# An antibody Fv against a bacterial EndoU domain protein

A glutamate in a target loop lay at the heart of this site, met by antibody arginines and a lysine and flanked by nonpolar side chains. The target was an EndoU nuclease domain-containing protein from Lachnospiraceae.

Target sequence: MLETSYGKSTLNSLKNTENFTDSAIEHIFEGQVNARGKAVGYHYKGIEGTSGNVIPGTESSVNNIGVYKAQVEVNGIPKTANGGFSTFYSKNLSPQQVVDAINEAYSNCELKLGTRNTYQGVANNGMKIDMFLDQSGKIISAFPEE

Starting Fv: VH: EVQLVQSGAEVKKPGASVKVSCKASGYTFTVFNLYWVRQAPGQGLEWIGEIDPENGKTNFNEKFKSRATLTVDTSTSTAYLELSSLRSEDTAVYYCARAGKDPYWGQGTLVTVSS VL: DIQMTQSPSSLSASVGDRVTITCKASQNIFRMVAWFQQKPGKAPKGLIRSANSLSSGVPSRFSGSGSGTDFTLTISSLQPEDFATYYCQQRYSNLKTFGQGTKVEIK

Structure prediction before any mutation:
């Protein structure tokens, strides 16, 4: 099975990103280190040269739509939230297909039951996507639910 | 094709309880929340509450919270609304509906509360 | 509670007319509004989610717009099957309130 790898410039050519904050693409596809020095984000493996990396040997098996989890680091800083884990979009999706799925979920998102500030929608393929939104309603982060 | 099929009409006396079922088919039951809406004769739509079938978590309109129970049976892909301490003003058509981009509605269940 | 106020409560229109229905939220709900169509004796049918996203199978003459507190459902050329009651609903908060409805009647 061939795994497709994408150059980092692919992120600059993504379409339909008007619902995303300026930094959301970086947050999702590369991860970030926030102002408190914490590693955050990184939900797609397949972009070359990202600040985010999967810690070897930590990938889970995939579910029926290809979603998995793995421990991550960003710029060498291990993520500490959620046991160090991020959930990942299927390796079979291109970066544009990930953006398209997020927009599909965004079109039907609602406050996730039992949370104060997490919104959840469902993409056309049935993938649940959890999102954090800014005060204008734009996507700060979007990650698949396992 | 997605279908939500509800149980039949009910006639109840004040103070009784009613349990309305909503059997889902044509999709993976646990992926979408189900919510319940009622409509009194000649009136608009009133949201009652919702349930996440994957984990059983619920949320309610405060008006109904003390009298309404939402449950699911994932083995039969069926959701239930139970409403207790019925009053005449609870006479309405009760609908189940699926959340998501393409919302689907059950056919409705008339509950009549009369002495 | 977030109140959803529809205008008008009813309207009369002819086949081919452009119909506009508005819905105002009592607070900012961003784009988290849905629109439904209901014919007498029938369950409601979903038309639009997230202010402007058409549900599958909904004719393109239906469109939605708005953000913040003010939202609009537009039918660009009214057809005989469009005479119905229309509801908006906010889906931003836990209490997913409906507007009071707008009845569209034949002139």
């Amino acid at each position: 099975m061939l795994e497709t790898s994408y150059g980092k410039s692919t992120l600059n050519s993504l379409k339909n990103t008007e619902n995303f904050t300026d930094s959301a693409i970086e947050h999702i596809f590369e991860g970030q280190v926030n102002a408190r020095g914490k590693a955050v984000g990184y939900h797609y493996k397949g972009i070359e040269g990202t600040s985010g990396n999967v810690i070897p040997g930590t990938e889970s098996s995939v579910n029926n739509i290809g979603v998995y989890k793995a421990q991550v680091e960003v710029n060498g800083i291990p993520k500490t939230a959620n046991g160090g884990f991020s959930t990942f979009y299927s390796k079979n999706l291109s970066p544009q297909q990930v953006v398209d799925a997020i927009n599909e979920a965004y079109s039907n998102c609602e406050l996730k039951l039992g949370t104060r500030n997490t919104y959840q929608g469902v993409a056309n393929n049935g993938m649940k996507i959890d999102m954090f939104l800014d005060q204008s309603g734009k996507i700060i982060s979007a990650f698949p639910e396992e | 094709e997605v279908q939500l099929v509800q149980s039949g009409a009910e006639v109840k006396k004040p103070g009784a309880s009613v349990k309305v079922s909503c059997k889902a088919s044509g999709y993976t039951f646990t992926v979408f929340n189900l919510y319940w809406v009622r409509q009194a004769p000649g009136q608009g739509l009133e949201w009652i509450g919702e349930i996440d079938p994957e984990n059983g978590k619920t949320n309610f309109n405060e008006k109904f919270k003390s009298r309404a129970t939402l449950t699911v049976d994932t083995s039969t892909s069926t959701a239930y609304l139970e409403l207790s301490s019925l009053r005449s003003e609870d006479t309405a058509v009760y609908y189940c509906a699926r959340a998501g981009k393409d919302p689907y509605w059950g056919q409705g269940t008339l509950v009549t509360v009369s002495s | 509670d977030i109140q959803m106020t529809q205008s008008p409560s009813s309207l009369s229109a002819s086949v081919g007319d452009r119909v506009t229905i508005t819905c105002k939220a009592s607070q900012n709900i961003f784009r988290m509004v849905a629109w439904f169509q209901q014919k007498p004796g029938k369950a409601p049918k979903g038309l639009i989610r997230s202010a402007n996203s058409l549900s599958s199978g909904v004719p393109s003459r239906f469109s939605g717009s708005g953000s913040g507190t003010d939202f609009t459902l537009t039918i660009s050329s009214l057809q005989p099957e469009d005479f119905a009651t229309y509801y908006c609903q906010q889906r931003y908060s836990n209490l997913k309130t409906f507007g009071q409805g707008t009845k569209v009647e034949i002139k």

All structures and effects of edits were computed, not measured. Numbering runs sequentially along each chain, and residues without a heavy-chain or light-chain label belong to the target. Each design was compared with its parent, the best design up to that point.

## Light-chain R31F

Light-chain Arg31, in CDR-L1, hydrogen-bonded to Asn19. Versus the parent, the R31F variant was predicted to be the stronger binder. The ring settled against Tyr106 and Cys109, suggesting that nonpolar contact there outweighed the lost hydrogen bond. The edit was kept.

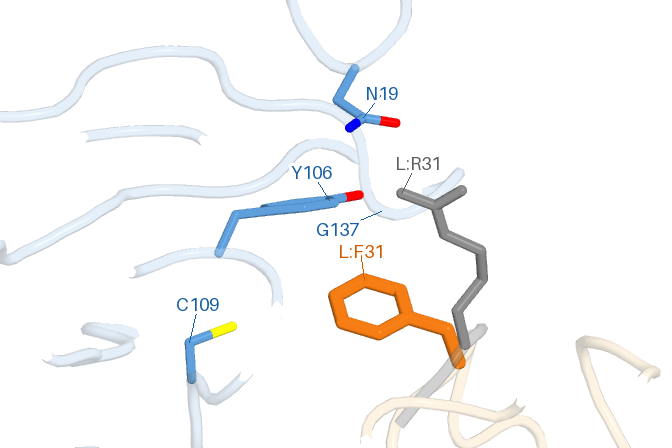
Light-chain R31F, with the old side chain gray, the new one orange, and target Asn19, Tyr106, Cys109 and Gly137 blue. Dashes in these pictures mark polar contacts in a single prediction; the text follows the consensus of the predictions, so the two can differ.

## Heavy-chain D52I

Heavy-chain Asp52, in CDR-H2, only grazed Leu113 and Lys128. With D52I, predicted binding suffered greatly. Isoleucine packed against Leu113, while heavy-chain Val31 left Val122 and gained a backbone hydrogen bond to Lys128. These shifts did not readily explain so large a loss. The edit was dropped.

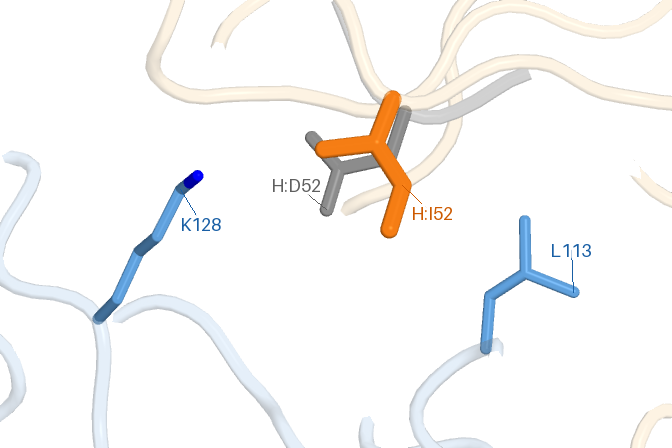
Heavy-chain D52I beside target Leu113 and Lys128.

## Heavy-chain K101P and light-chain R91K

Heavy-chain Lys101, in CDR-H3, hydrogen-bonded to Asn124, and light-chain Arg91, in CDR-L3, formed a salt bridge with Glu110. Given K101P and R91K, expected binding was essentially unaltered. Proline rested on Asn108, while lysine lay against Glu110 without the salt bridge and made a backbone hydrogen bond to Leu111. Gains and losses may have cancelled, and the parent stood.

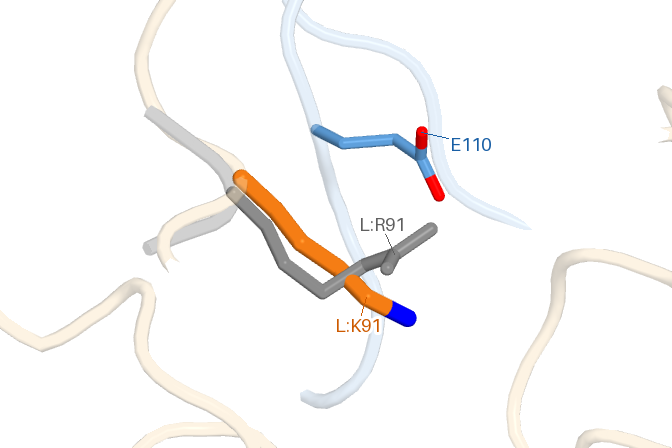
Light-chain R91K beside target Glu110.

## Heavy-chain G100S and light-chain F31Y

Heavy-chain Gly100, in CDR-H3, brushed Asn108 and Glu110, and light-chain Phe31 lay on Tyr106 and Cys109. Together, G100S and F31Y left modelled affinity far lower. Serine scarcely reached Asn108, and tyrosine hydrogen-bonded to the Tyr106 backbone but gave up Cys109. Either new hydroxyl might have been costly to bury. Neither edit was kept.

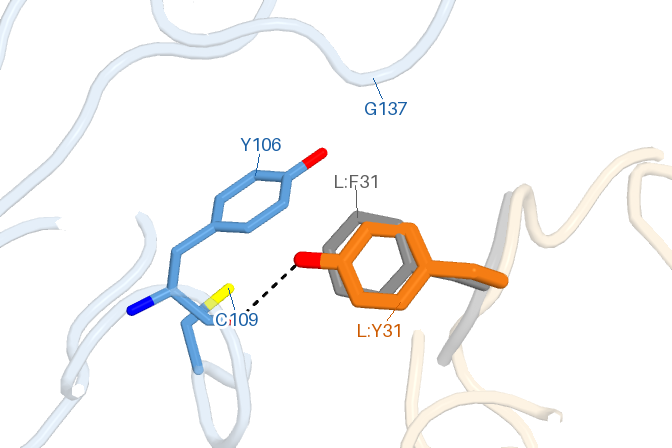
Light-chain F31Y with target Tyr106, Cys109 and Gly137.

## Heavy-chain F32N and E54Q

Heavy-chain Phe32, in CDR-H1, covered Val122, and heavy-chain Glu54, in CDR-H2, formed a salt bridge with Lys128. When the binder carried F32N and E54Q, its computed affinity fell. Asparagine hardly met Val122, and glutamine held Lys128 by a hydrogen bond. Lost nonpolar cover, lost charge pairing or both could have been responsible. The pair was discarded.

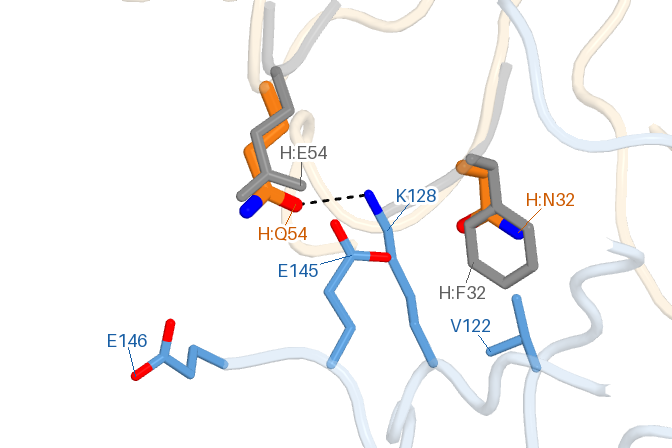
Heavy-chain E54Q and F32N with target Val122, Lys128, Glu145 and Glu146.

## Heavy-chain K57L and G100N

Heavy-chain Lys57, in CDR-H2, leaned on Leu113, while heavy-chain Gly100 had no side chain to offer Asn108 or Glu110. Given K57L and G100N, the variant was expected to surpass the parent in binding.

Leucine retained the Leu113 contact without a charge. Asparagine hydrogen-bonded to the backbones of Asn108 and Gln120, packed against Asn108 and Val122, and bonded to Glu110 through its own backbone. Heavy-chain Tyr35 also gained a hydrogen bond to Glu110. An amide, being both donor and acceptor, plausibly suited this exposed backbone, although neither edit was tested alone. Both were carried forward.

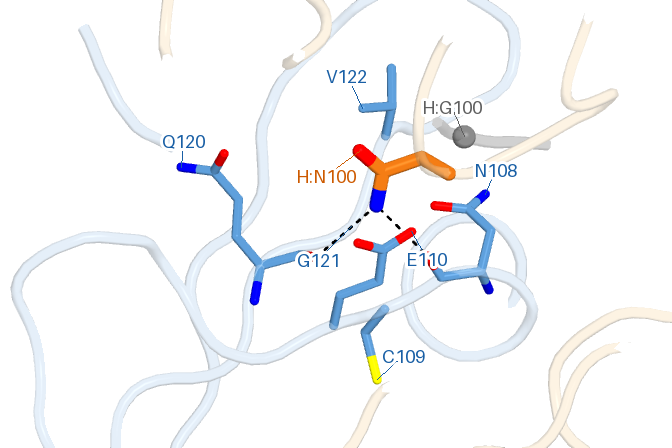
Heavy-chain G100N among target Asn108, Glu110, Gln120 and Val122.

## Heavy-chain Y35W

Heavy-chain Tyr35, in CDR-H1, now hydrogen-bonded to Glu110. The Y35W variant was predicted to be a weaker binder than the parent. Tryptophan made only glancing contact with Glu110, probably because the bulkier indole could not place its donor where the hydroxyl had been. Tyrosine stayed.

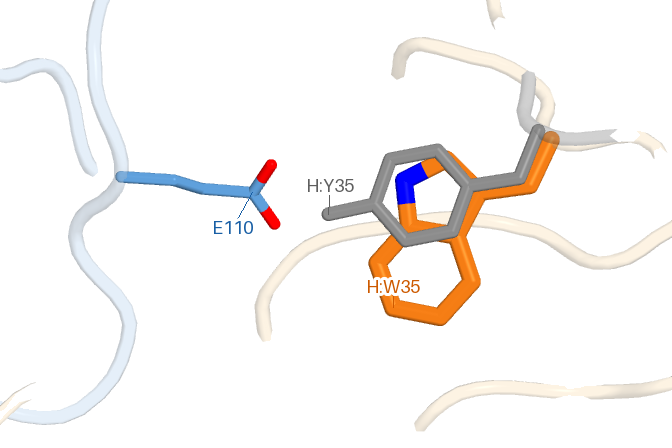
Heavy-chain Y35W beside target Glu110.

## Heavy-chain N100G and light-chain F31R

Heavy-chain Asn100 bridged the Asn108 and Gln120 backbones, and light-chain Phe31 touched Tyr106, Cys109, Leu133 and Gly137. With the reversions N100G and F31R, modelled binding suffered. Glycine lost the bridge, arginine returned to Asn19, and heavy-chain Tyr35 released Glu110. This was consistent with a useful polar network around the asparagine, though the lost ring could also have mattered. Both reversions were rejected.

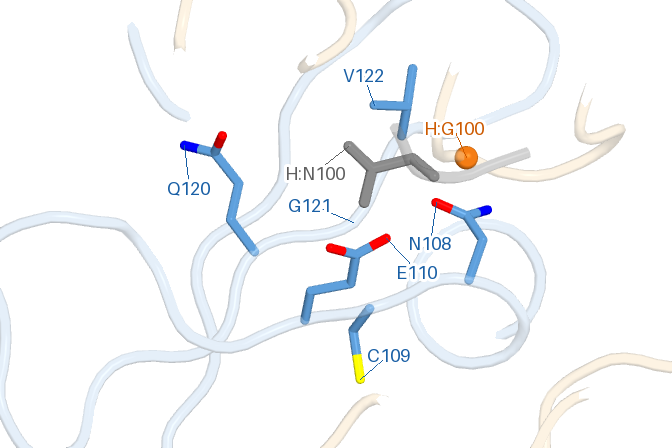
Heavy-chain N100G among target Asn108, Glu110, Gln120 and Val122.

## Light-chain R91K

Light-chain Arg91 paired with Glu110 and shared a backbone hydrogen bond with Leu111. Given R91K alone, expected binding was about the same. Lysine preserved both interactions, so either cation apparently served. The parent kept its arginine.

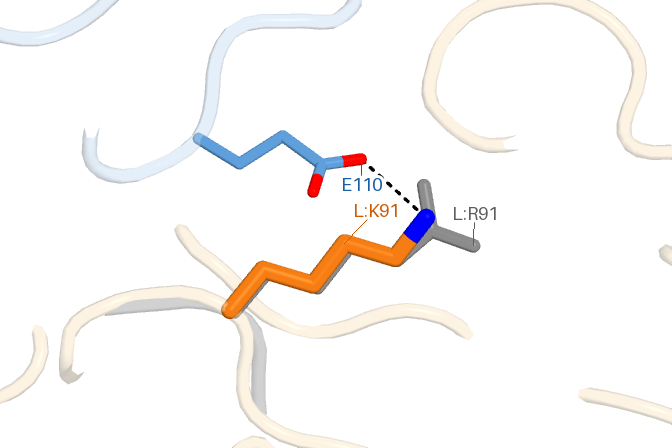
Light-chain R91K with target Glu110.

## Heavy-chain E54S and light-chain F31R

Heavy-chain Glu54 paired with Lys128 but also lay near the like-charged Glu145, while light-chain Phe31 occupied the Tyr106 patch. E54S with F31R seemed to leave predicted affinity where it was. Serine only skimmed Lys128, as arginine did Asn19 and Tyr106, and light-chain Ser50 lost its hydrogen bonds to the target backbone.

The contacts did not explain this tolerance. Relief of repulsion from Glu145 may have offset the losses, or the ring may have mattered less in this parent. Neither edit was adopted.

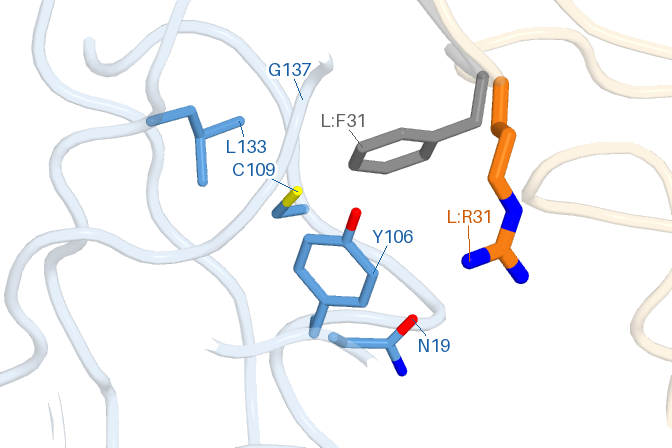
Light-chain F31R with target Asn19, Tyr106, Cys109, Leu133 and Gly137.

## Heavy-chain A99V and light-chain S53P

Heavy-chain Ala99, in CDR-H3, lightly touched Glu110, as light-chain Ser53, in CDR-L2, did Ser107. With A99V and S53P in the binder, computed affinity fell steeply. Both new residues remained marginal contacts, but heavy-chain Asn100 rearranged its hydrogen bonds and stopped packing against Asn108. Branched valine may have displaced its neighbour, or proline may have strained its own loop. Both were dropped.

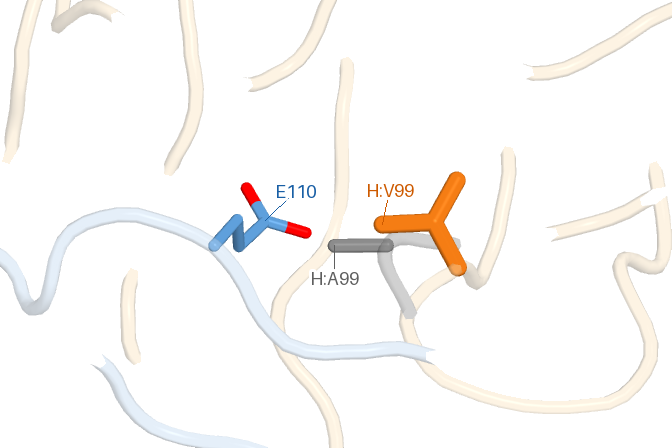
Heavy-chain A99V beside target Glu110.

## Heavy-chain A99L and light-chain F31V

Heavy-chain Ala99 sat at the fringe of Glu110, and light-chain Phe31 spanned the Tyr106 patch. Given A99L and F31V, the variant was expected to fall far short of the parent in binding. Neither replacement kept a steady hold on the target, and heavy-chain Asn100 again lost its packing against Asn108. Valine was probably too short for the patch, and leucine may have crowded CDR-H3, but their effects could not be separated. The parent remained.

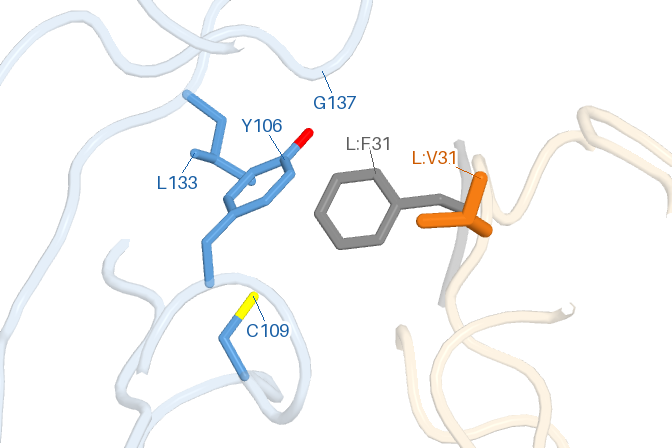
Light-chain F31V with target Tyr106, Cys109, Leu133 and Gly137.

## Heavy-chain L57Y and light-chain S50Y

Heavy-chain Leu57 rested on Leu113, and light-chain Ser50, in CDR-L2, hydrogen-bonded to the backbone of Tyr106, Ser107 and Asn108 at a helix end. Versus the parent, the variant with L57Y and S50Y was predicted to bind more weakly.

Heavy-chain Tyr57 reached Leu113 and Gly114. Light-chain Tyr50 lay along Ser107 to Cys109 and bonded to the Cys109 backbone instead. Meanwhile, light-chain Phe31 lost Cys109 and Leu133, and heavy-chain Asn100 lost Gln120. The added bulk perhaps disturbed better contacts than it made. Neither edit was retained.

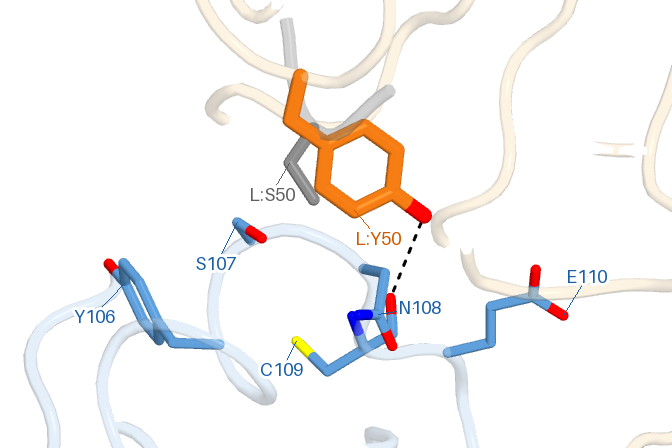
Light-chain S50Y along target Tyr106 to Glu110.

## Heavy-chain V31I and light-chain M32I

Heavy-chain Val31, in CDR-H1, touched Val122 and Gly126, and light-chain Met32, in CDR-L1, lay on Tyr119. With V31I and M32I, predicted binding improved. Heavy-chain Ile31 packed against Val122 and Lys128, and light-chain Ile32 against Tyr119 and Glu110. Light-chain Phe30 also shifted from Ser136 to Leu133. Modest changes in nonpolar shape probably tightened the fit, with the credit belonging to the pair. Both were kept.

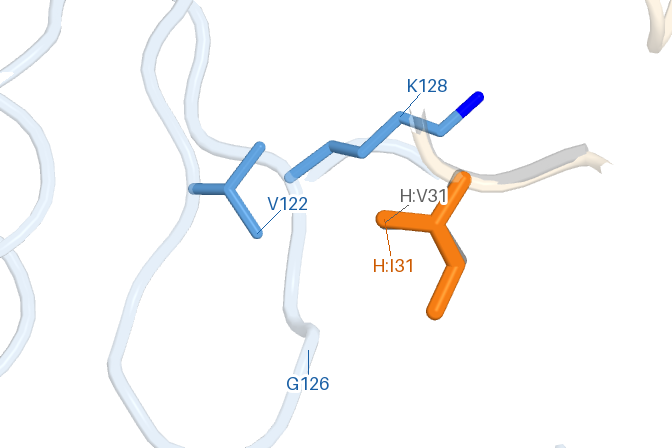
Heavy-chain V31I with target Val122, Gly126 and Lys128.

## Heavy-chain E54S and light-chain Y92F

Heavy-chain Glu54 still paired with Lys128. Light-chain Tyr92, in CDR-L3, packed against Tyr119 and hydrogen-bonded to it through its own backbone. Given E54S and Y92F, expected binding was little changed. Phenylalanine preserved both contacts, while serine all but released Lys128, suggesting that neither the tyrosine hydroxyl nor the salt bridge was essential. The parent stood.

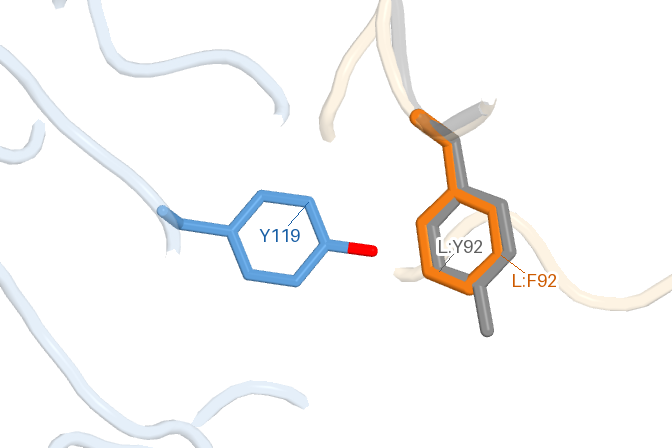
Light-chain Y92F beside target Tyr119.

## The resulting Fv and what the site favored

The best design carried heavy-chain V31I, K57L and G100N with light-chain R31F and M32I. It was predicted to bind far better than the starting Fv, and its interface was modelled with confidence.

Final Fv: VH: EVQLVQSGAEVKKPGASVKVSCKASGYTFTIFNLYWVRQAPGQGLEWIGEIDPENGLTNFNEKFKSRATLTVDTSTSTAYLELSSLRSEDTAVYYCARANKDPYWGQGTLVTVSS VL: DIQMTQSPSSLSASVGDRVTITCKASQNIFFIVAWFQQKPGKAPKGLIRSANSLSSGVPSRFSGSGSGTDFTLTISSLQPEDFATYYCQQRYSNLKTFGQGTKVEIK

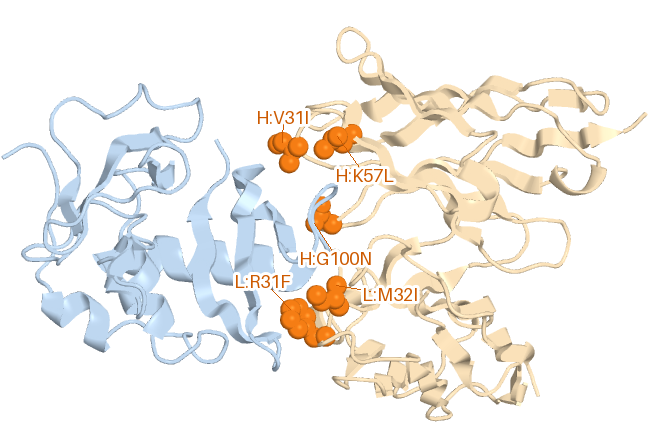
The final complex, with the target pale blue, the binder pale orange and the side chains that differ from the start as orange spheres.

The predictions favored a polar centre around Glu110, with tyrosine at heavy-chain 35, arginine or lysine at light-chain 91, and asparagine at heavy-chain 100 bridging the target backbone. Around it they favored nonpolar side chains: phenylalanine at light-chain 31 on the Tyr106 patch and, on the evidence of paired edits, leucine at heavy-chain 57 on Leu113 and isoleucines at heavy-chain 31 and light-chain 32 on Val122 and Tyr119. The charge at heavy-chain 54 appeared negotiable.

They disfavored isoleucine at heavy-chain 52 and tryptophan at heavy-chain 35. Less certainly, since these edits came in pairs, they argued against enlarging heavy-chain Ala99 or light-chain Ser50, removing the ring of heavy-chain Phe32, placing tyrosine or valine at light-chain 31, or putting proline at light-chain 53.